Our target is an acyl carrier protein from Nocardia: MTTKDFLLEYIAHAWLDGNGDGLSSDTPLLDLNIISSAEVFDLVHSIQAEFGIVVPFQEIKPDNFRSVDVIADLIDRLEKQ

Our starting binder is a nanobody of 122 residues: AVQLQASGGGFVQPGGSLRLSCAASGFTSSDYIMGWFRQAPGKEREFVSYIVMSTGTAYYEDSVKGRFTISRDNSKNTVYLQMNSLRAEDTATYYCAALDFSVRVLNSEIYWGQGTQVTVSS

Structure prediction before any mutation:
């Protein structure tokens, strides 16, 4: 399962009642209110558990959570550290 | 303007405990995170812990897990760092930090408090 596949599946189950049919990797999650700022923190917790990483304090900002593509890029950067 | 005031540093023997606190003012919502960083002489500033102010969810750097506990009191906009089982390697200047997570803010900035010295020595 790819990083993007995990994110798409998690978001669909957590916030879309398991229905991700309209969700793509470039869907603007924050701009469309698919996830709220509070829900981003739940997503961060799940990312840290799933990928065995710590998301640094300075990376917890809206720009890094606007879409699955951007979130996946963040995870890739953190895994290479 | 956002301001952070840290306190609680001091001298302690190895194995001892200290409690740091940091009070924030100037935030208009609970959509922010607060945390602690530390810097020993000649070393880079390093992450210690942070807490999500709205939910209370906490994260820790591996070397402090099980010894340090971060907590918050939203009624006072204050975070605390309980430091137990202190070691000489914990000696550093500890800095409180905050980061605004409002979705309307692009390029959020880190706000830094003044450092408070923690010295662990026999």
């Amino acid at each position: 399962m790819t990083t993007k596949d995990f994110l798409l599946e998690y978001i669909a189950h957590a916030w879309l009642d398991g229905n991700g049919d309209g969700l793509s990797s470039d869907t603007p999650l924050l701009d469309l209110n698919i996830i709220s700022s509070a829900e981003v923190f739940d997503l961060v917790h799940s990312i840290q558990a799933e990928f065995g990483i710590v998301v640094p304090f300075q990376e917890i900002k809206p720009d890094n959570f606007r879409s699955v593509d951007v979130i996946a890029d963040l995870i890739d950067r953190l895994e290479k550290q | 303007a956002v301001q952070l005031q840290a306190s609680g540093g001091g001298f302690v023997q190895p194995g001892g405990s200290l409690r740091l606190s940091c009070a924030a003012s100037g935030f208009t919502s609970s959509d922010y995170i607060m945390g602690w960083f530390r810097q020993a002489p000649g070393k880079e500033r390093e992450f210690v812990s942070y807490i999500v102010m709205s939910t209370g969810t906490a994260y820790y750097e591996d070397s402090v897990k099980g010894r340090f506990t971060i907590s918050r009191d939203n009624s006072k906009n204050t975070v605390y760092l309980q430091m137990n089982s202190l070691r000489a390697e914990d000696t550093a200047t500890y800095y409180c930090a905050a980061l605004d997570f409002s979705v309307r803010v692009l390029n959020s900035e880190i706000y830094w408090g003044q450092g408070t010295q923690v010295t662990v020595s026999s």

We number residues sequentially along each chain, without an antibody numbering scheme. The site is built from helices and loops, where the target's hydrophobic L30, F41, F57, I60 and P62 lie among polar and charged neighbours. At the start, the binder's F101, in CDR3, nestles among target S37, V40, F41, I60, K61, P62 and F65, while binder residues from all three CDRs and the framework gather around target F57.

Every structure and outcome here is computed, from predicted complexes assessed at their interface, and nothing is measured. Each variant is made from the best design so far, which we call the parent sequence.

We begin with G35→Y in CDR1, plus D100→S and L106→M in CDR3. The glycine only grazes target F57, the aspartate has no steady partner, and the leucine brushes target D63 and R66. This variant comes out far ahead in the prediction and becomes the parent sequence. The pose shifts: binder Y35 rests against target F57, and binder M106 against target L30 and D31. Binder Y50 leaves target F57 and I60 to hydrogen bond with target Q48, and the backbone of binder F101 bonds to target S37. A ring filling the space left by glycine and a flexible methionine reaching a hydrophobic patch are both plausible gains, but we cannot divide the credit among three swaps.

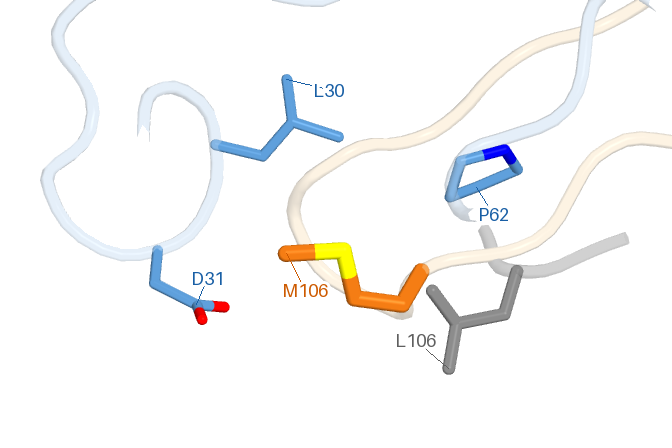
L106→M, with the old binder laid onto the new pose, the old side chain gray, the new one orange, and target L30, D31 and P62 blue. Only one of the repeated predictions is pictured each time, with dashes for its possible hydrogen bonds; only those that persist from model to model count as bonds in the text.

Next come T55→S in CDR2 and E109→D in CDR3. The threonine lightly touches target D42, and the glutamate makes no lasting contact. Computed binding goes down sharply, so we keep the parent sequence. The model cannot place this variant with confidence. Both swaps are conservative, and the contacts do not explain so large a loss.

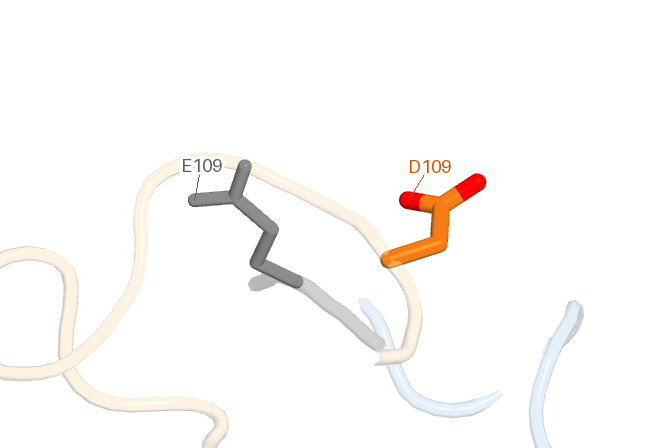
E109→D, laid onto the parent's pose, with no target residue near enough to draw.

Now take S54→D and T57→I in CDR2, with I110→P in CDR3. The serine skims target A38, the threonine lies against target H45, and the isoleucine against target F57. By the model, this variant is far less likely to bind, and we drop it. No reliable pose emerges. Proline may distort the base of CDR3, and the new aspartate may be unwelcome on a target helix that already carries D42.

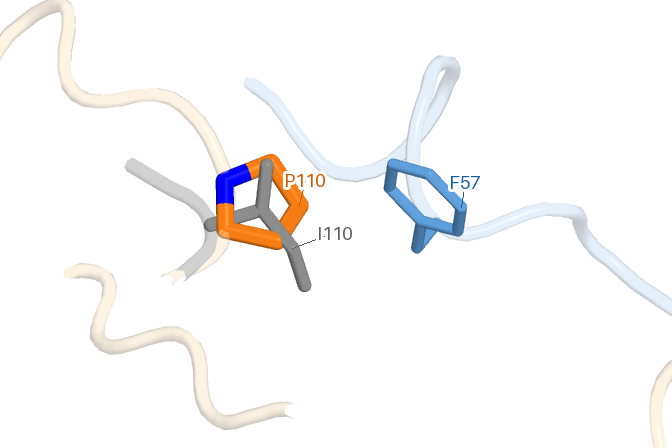
I110→P beside target F57, laid onto the parent's pose.

In CDR1, we try D31→T and Y32→E. Binder D31 has glancing contact with target S37, A38 and F41, and binder Y32 with F41 alone. The pair is predicted to impair binding severely and is set aside. There is no trustworthy complex to inspect. Such light contacts explain little, though trading a ring for a charge near target F41 could be costly.

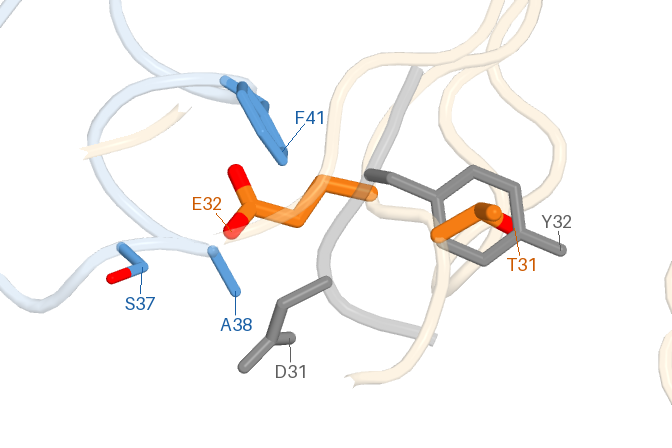
D31→T and Y32→E near target S37, A38 and F41, laid onto the parent's pose.

What about Y35→G with M106→S? In the parent, the tyrosine meets target F57, and the methionine covers target L30 and D31. The variant falls far behind in the prediction, and the parent sequence stands. Binder G35 has no steady contact, although other binder residues close in on target F57. Binder S106 makes a backbone-to-backbone hydrogen bond with target D63, but binder F101 and V103 lose their backbone bonds to target S37. The larger side chains probably help hold the pose that allows those bonds.

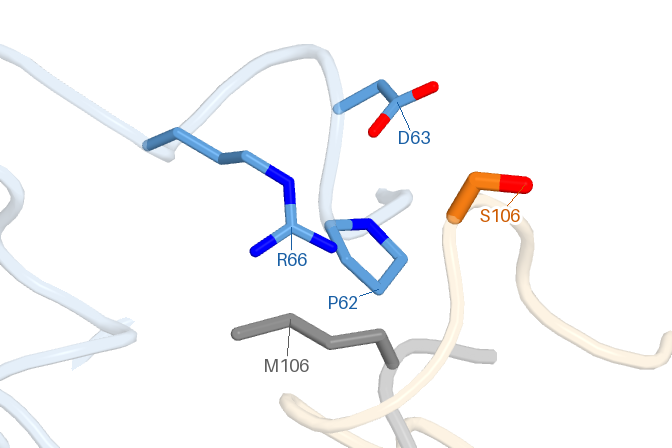
M106→S with target P62, D63 and R66, the old binder laid onto the new pose.

Another variant pairs S54→R, at the fringe of target A38, with M106→I, at the contact with target L30 and D31. Computed binding drops steeply, and neither swap is kept. The pose is uncertain. Isoleucine is hydrophobic but shorter and branched, so it may lack methionine's reach; equally, the long arginine may crowd the target helix.

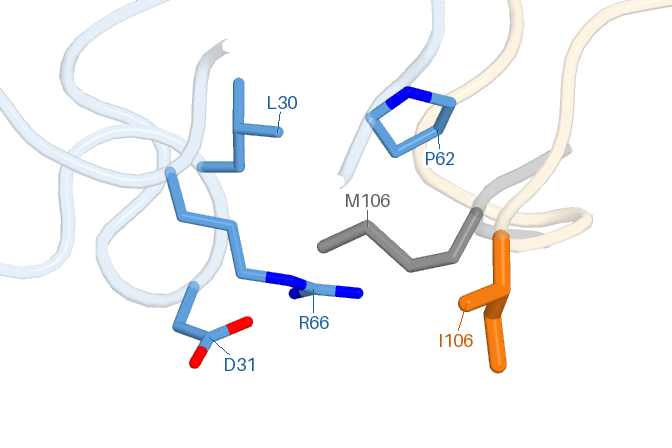
M106→I with target L30, D31, P62 and R66.

Consider Y32→I, F101→I and V103→T. Binder Y32 just reaches target F41, while binder F101 fills the pocket around target V40, F41, I60 and P62. Binder V103, also in CDR3, leans on target L30, S36 and S37, and both CDR3 residues bond to S37 through their backbones. The model makes this variant much less likely to bind, so it is discarded. It finds no convincing pose. Isoleucine probably fills the pocket less well than a ring, and threonine brings a hydroxyl to a partly hydrophobic contact.

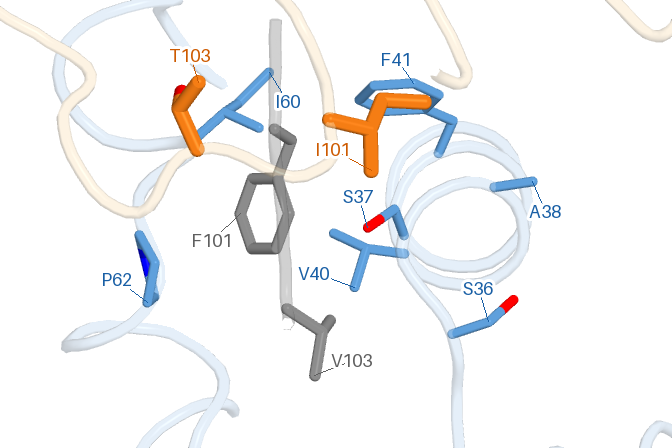
F101→I and V103→T, laid onto the parent's pose, among target S36, S37, V40, F41, I60 and P62.

We turn to I33→F in CDR1 and Y59→H in CDR2. The isoleucine sits on target F41, and the tyrosine on target Q48 and V54. In the prediction this pair comes out far behind, leaving the parent sequence unchanged. Binder F33 still meets target F41, but binder H59 only brushes target H45 and Q48. The lost packing might matter, or the bulkier ring at 33 might fit poorly despite keeping its partner.

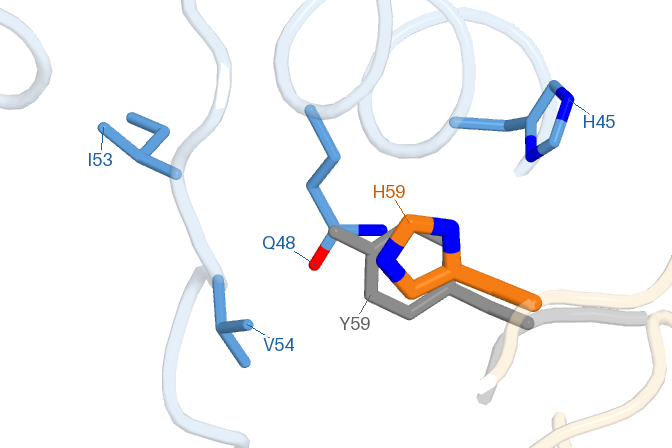
Y59→H with target H45, Q48, I53 and V54.

Then we have Y35→I, with Y50→S and A58→S in CDR2. Binder Y35 contacts target F57, binder Y50 hydrogen bonds to target Q48, and the alanine grazes target H45. These swaps are predicted to impair binding greatly, and none goes forward. Binder I35 keeps contact with target F57, but neither serine finds a steady partner. Binder Y59 gains a hydrogen bond to target D42, while binder V103 loses its bond to target S37. Removing two rings seems to rearrange the interface at a cost the new contacts cannot repay.

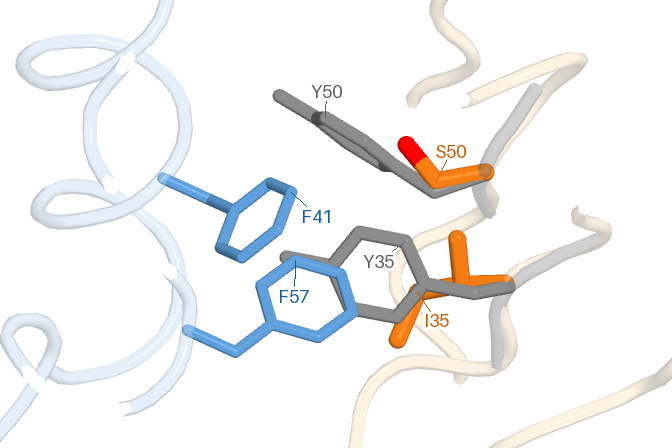
Y50→S and Y35→I with target F41 and F57, the old binder laid onto the new pose.

Next are Y59→L and, in CDR3, V105→T. The tyrosine lies against target Q48 and V54, and the valine has no stable contact. Computed binding goes up, and this becomes the parent sequence. Binder L59 only skims target Q48, and binder T105 has no steady partner, so the contacts do not explain the gain. Tyrosine's packing is evidently dispensable here, which makes I33→F the likelier suspect in its earlier pairing with Y59→H, without proving it.

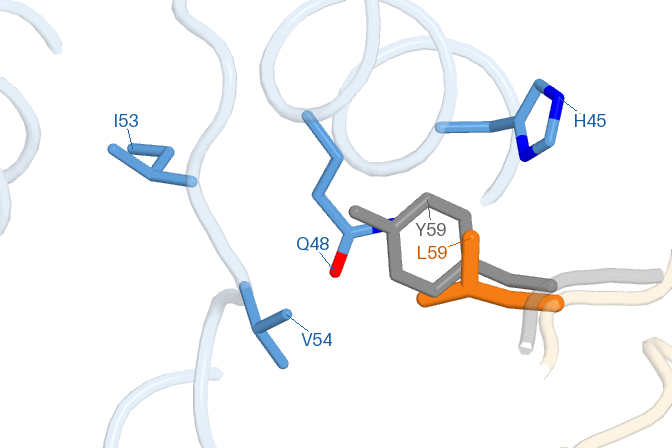
Y59→L with target H45, Q48, I53 and V54.

From here we try I33→Y and Y50→S, replacing a contact with target F41 and a hydrogen bond to target Q48, respectively. The variant is less likely to bind, by the model, and is not kept. Binder Y33 lies against target F41 and I60 and takes over the bond to Q48. However, binder S50 makes no lasting contact, and binder D31 loses its packing against target S37. Supplying the hydrogen bond from another position apparently does not replace the original arrangement.

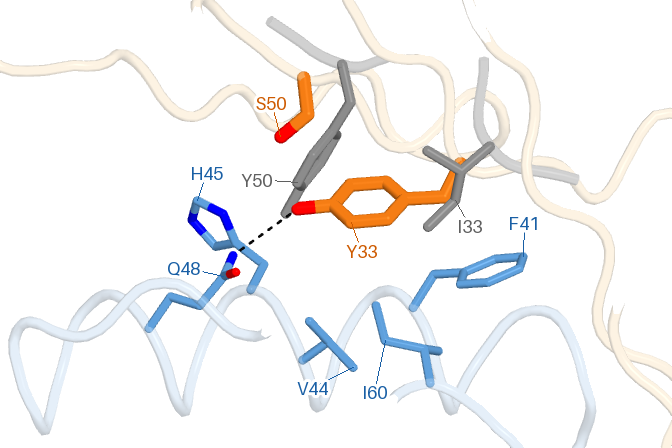
I33→Y and Y50→S with target F41, V44, H45, Q48 and I60.

Back in CDR3, we combine V103→D and M106→V. Both old residues rest on target L30, and the valine also meets target S36 and bonds through its backbone to target S37. The prediction puts this variant far behind, so the parent sequence stays. No dependable pose is found. A charge beside target L30 is probably expensive to bury, and valine at binder position 106 may be too short.

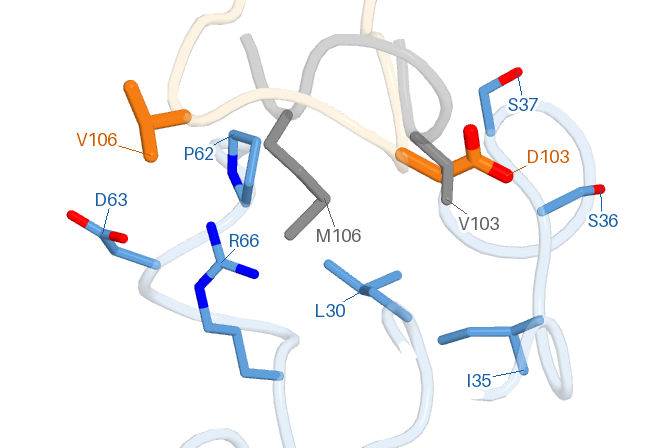
V103→D and M106→V with target L30, S36, S37 and P62.

Now take T55→V, F101→R and S108→G. The threonine brushes target D42, the phenylalanine occupies the pocket by target F41 and I60, and the CDR3 serine touches target K61. Computed binding goes down a long way, and we retain none of them. The model has no confidence in a pose. Arginine in a largely hydrophobic pocket is the obvious suspect, though glycine may also loosen the loop.

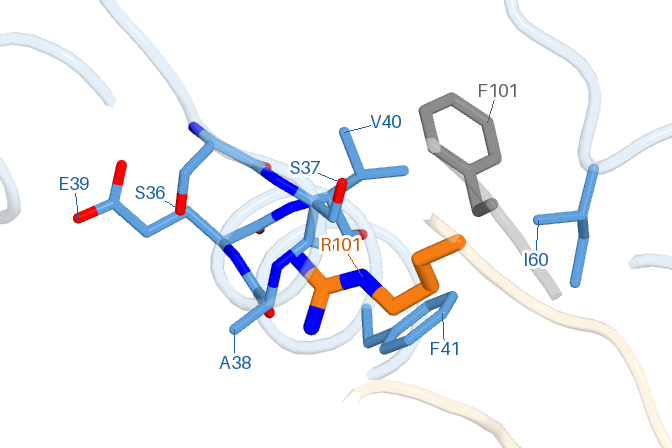
F101→R, laid onto the parent's pose, near target S37, V40, F41 and I60.

The next variant joins Y35→G to L99→Q in CDR3. The tyrosine presses on target F57, and the leucine on target I60. Together they are predicted to impair binding heavily, and the parent sequence holds. The binder's placement is unresolved. Both swaps remove nonpolar surface from neighbouring hydrophobic contacts, which fits the earlier loss with glycine at 35, although neither variant isolates it.

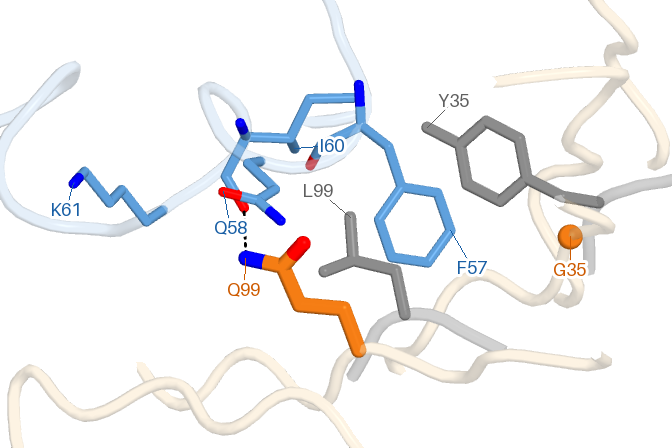
L99→Q and Y35→G with target F57, Q58, I60 and K61.

What about Y35→H and F101→Y? The old rings sit against target F57 and in the pocket around target V40, F41 and I60, respectively. By the model, binding is much less likely, and both swaps are dropped. Again we have no reliable pose. Being aromatic seems insufficient at one or both positions: histidine is smaller and more polar, and tyrosine adds a hydroxyl that the pocket may not accommodate.

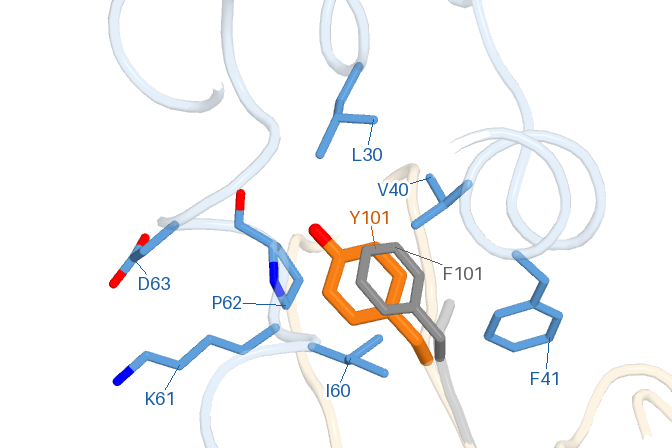
F101→Y, laid onto the parent's pose, with target L30, V40, F41, I60 and P62.

In CDR2, we pair T55→S with T57→N. Binder T55 grazes target D42, and binder T57 rests on target H45. This variant comes out ahead in the prediction and becomes the parent sequence. Both new residues hydrogen bond to target D42, and the asparagine keeps the contact with H45. Binder Y50 adds a bond to target H45, and binder F101 reaches target L30. Small hydrogen bond donors plausibly suit the carboxylate. T55→S also appeared in an earlier losing variant, so that loss may reflect E109→D or the different sequence context.

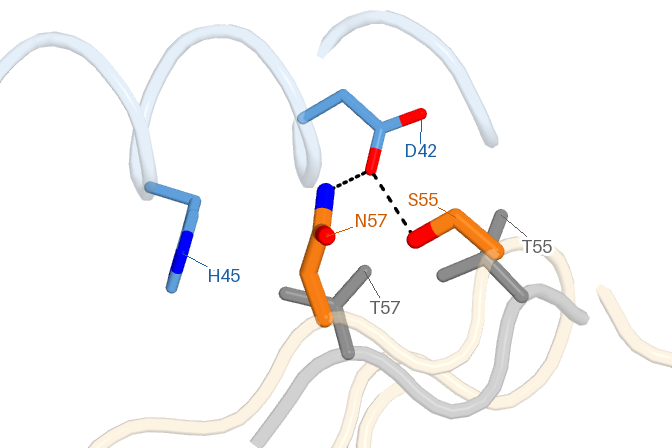
T57→N and T55→S with target D42 and H45.

That gives us the best design overall: AVQLQASGGGFVQPGGSLRLSCAASGFTSSDYIMYWFRQAPGKEREFVSYIVMSSGNALYEDSVKGRFTISRDNSKNTVYLQMNSLRAEDTATYYCAALSFSVRTMNSEIYWGQGTQVTVSS

It carries G35→Y, T55→S, T57→N, Y59→L, D100→S, V105→T and L106→M. It comes out far ahead of the start in the prediction, with a confidently modelled interface.

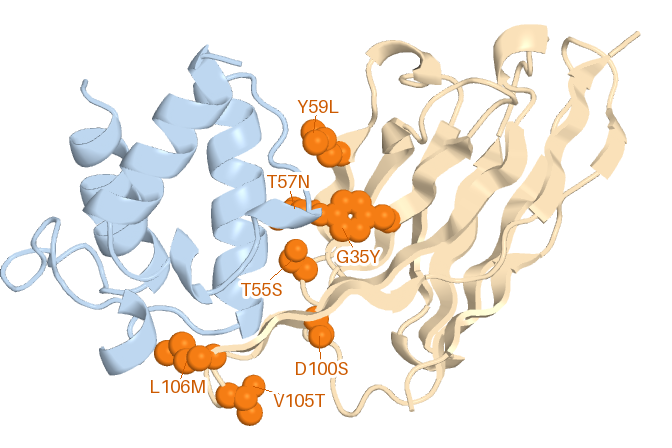
The final complex, with the target pale blue, the binder pale orange, and side chains that differ from the start as orange spheres.

So what does this target want from a binder? Because the swaps always come in groups, each preference is an inference. The predictions favor a hydrophobic centre, with phenylalanine at binder position 101 in the pocket by target V40, F41, I60 and P62. Binder V103 and the long, flexible M106 cover target L30, while the CDR3 backbone bonds to target S37. Tyrosine is favored at binder position 35, joining binder F37, I110 and W112 around target F57, and the aliphatic binder residues I33, V52 and L99 meet target F41. Along the polar edge, the predictions favor hydrogen bonding partners: binder S55 and N57 for target D42, and binder Y50 for target H45 and Q48.

In the binder, they argue against charges at 54, 101 or 103, shorter side chains at 106, giving up the tyrosines at 35 and 50, rings at 33, and proline at 110. Above all, they favor keeping the hydrophobic centre intact, since every variant that replaces binder L99, F101 or V103 comes out far behind in the prediction.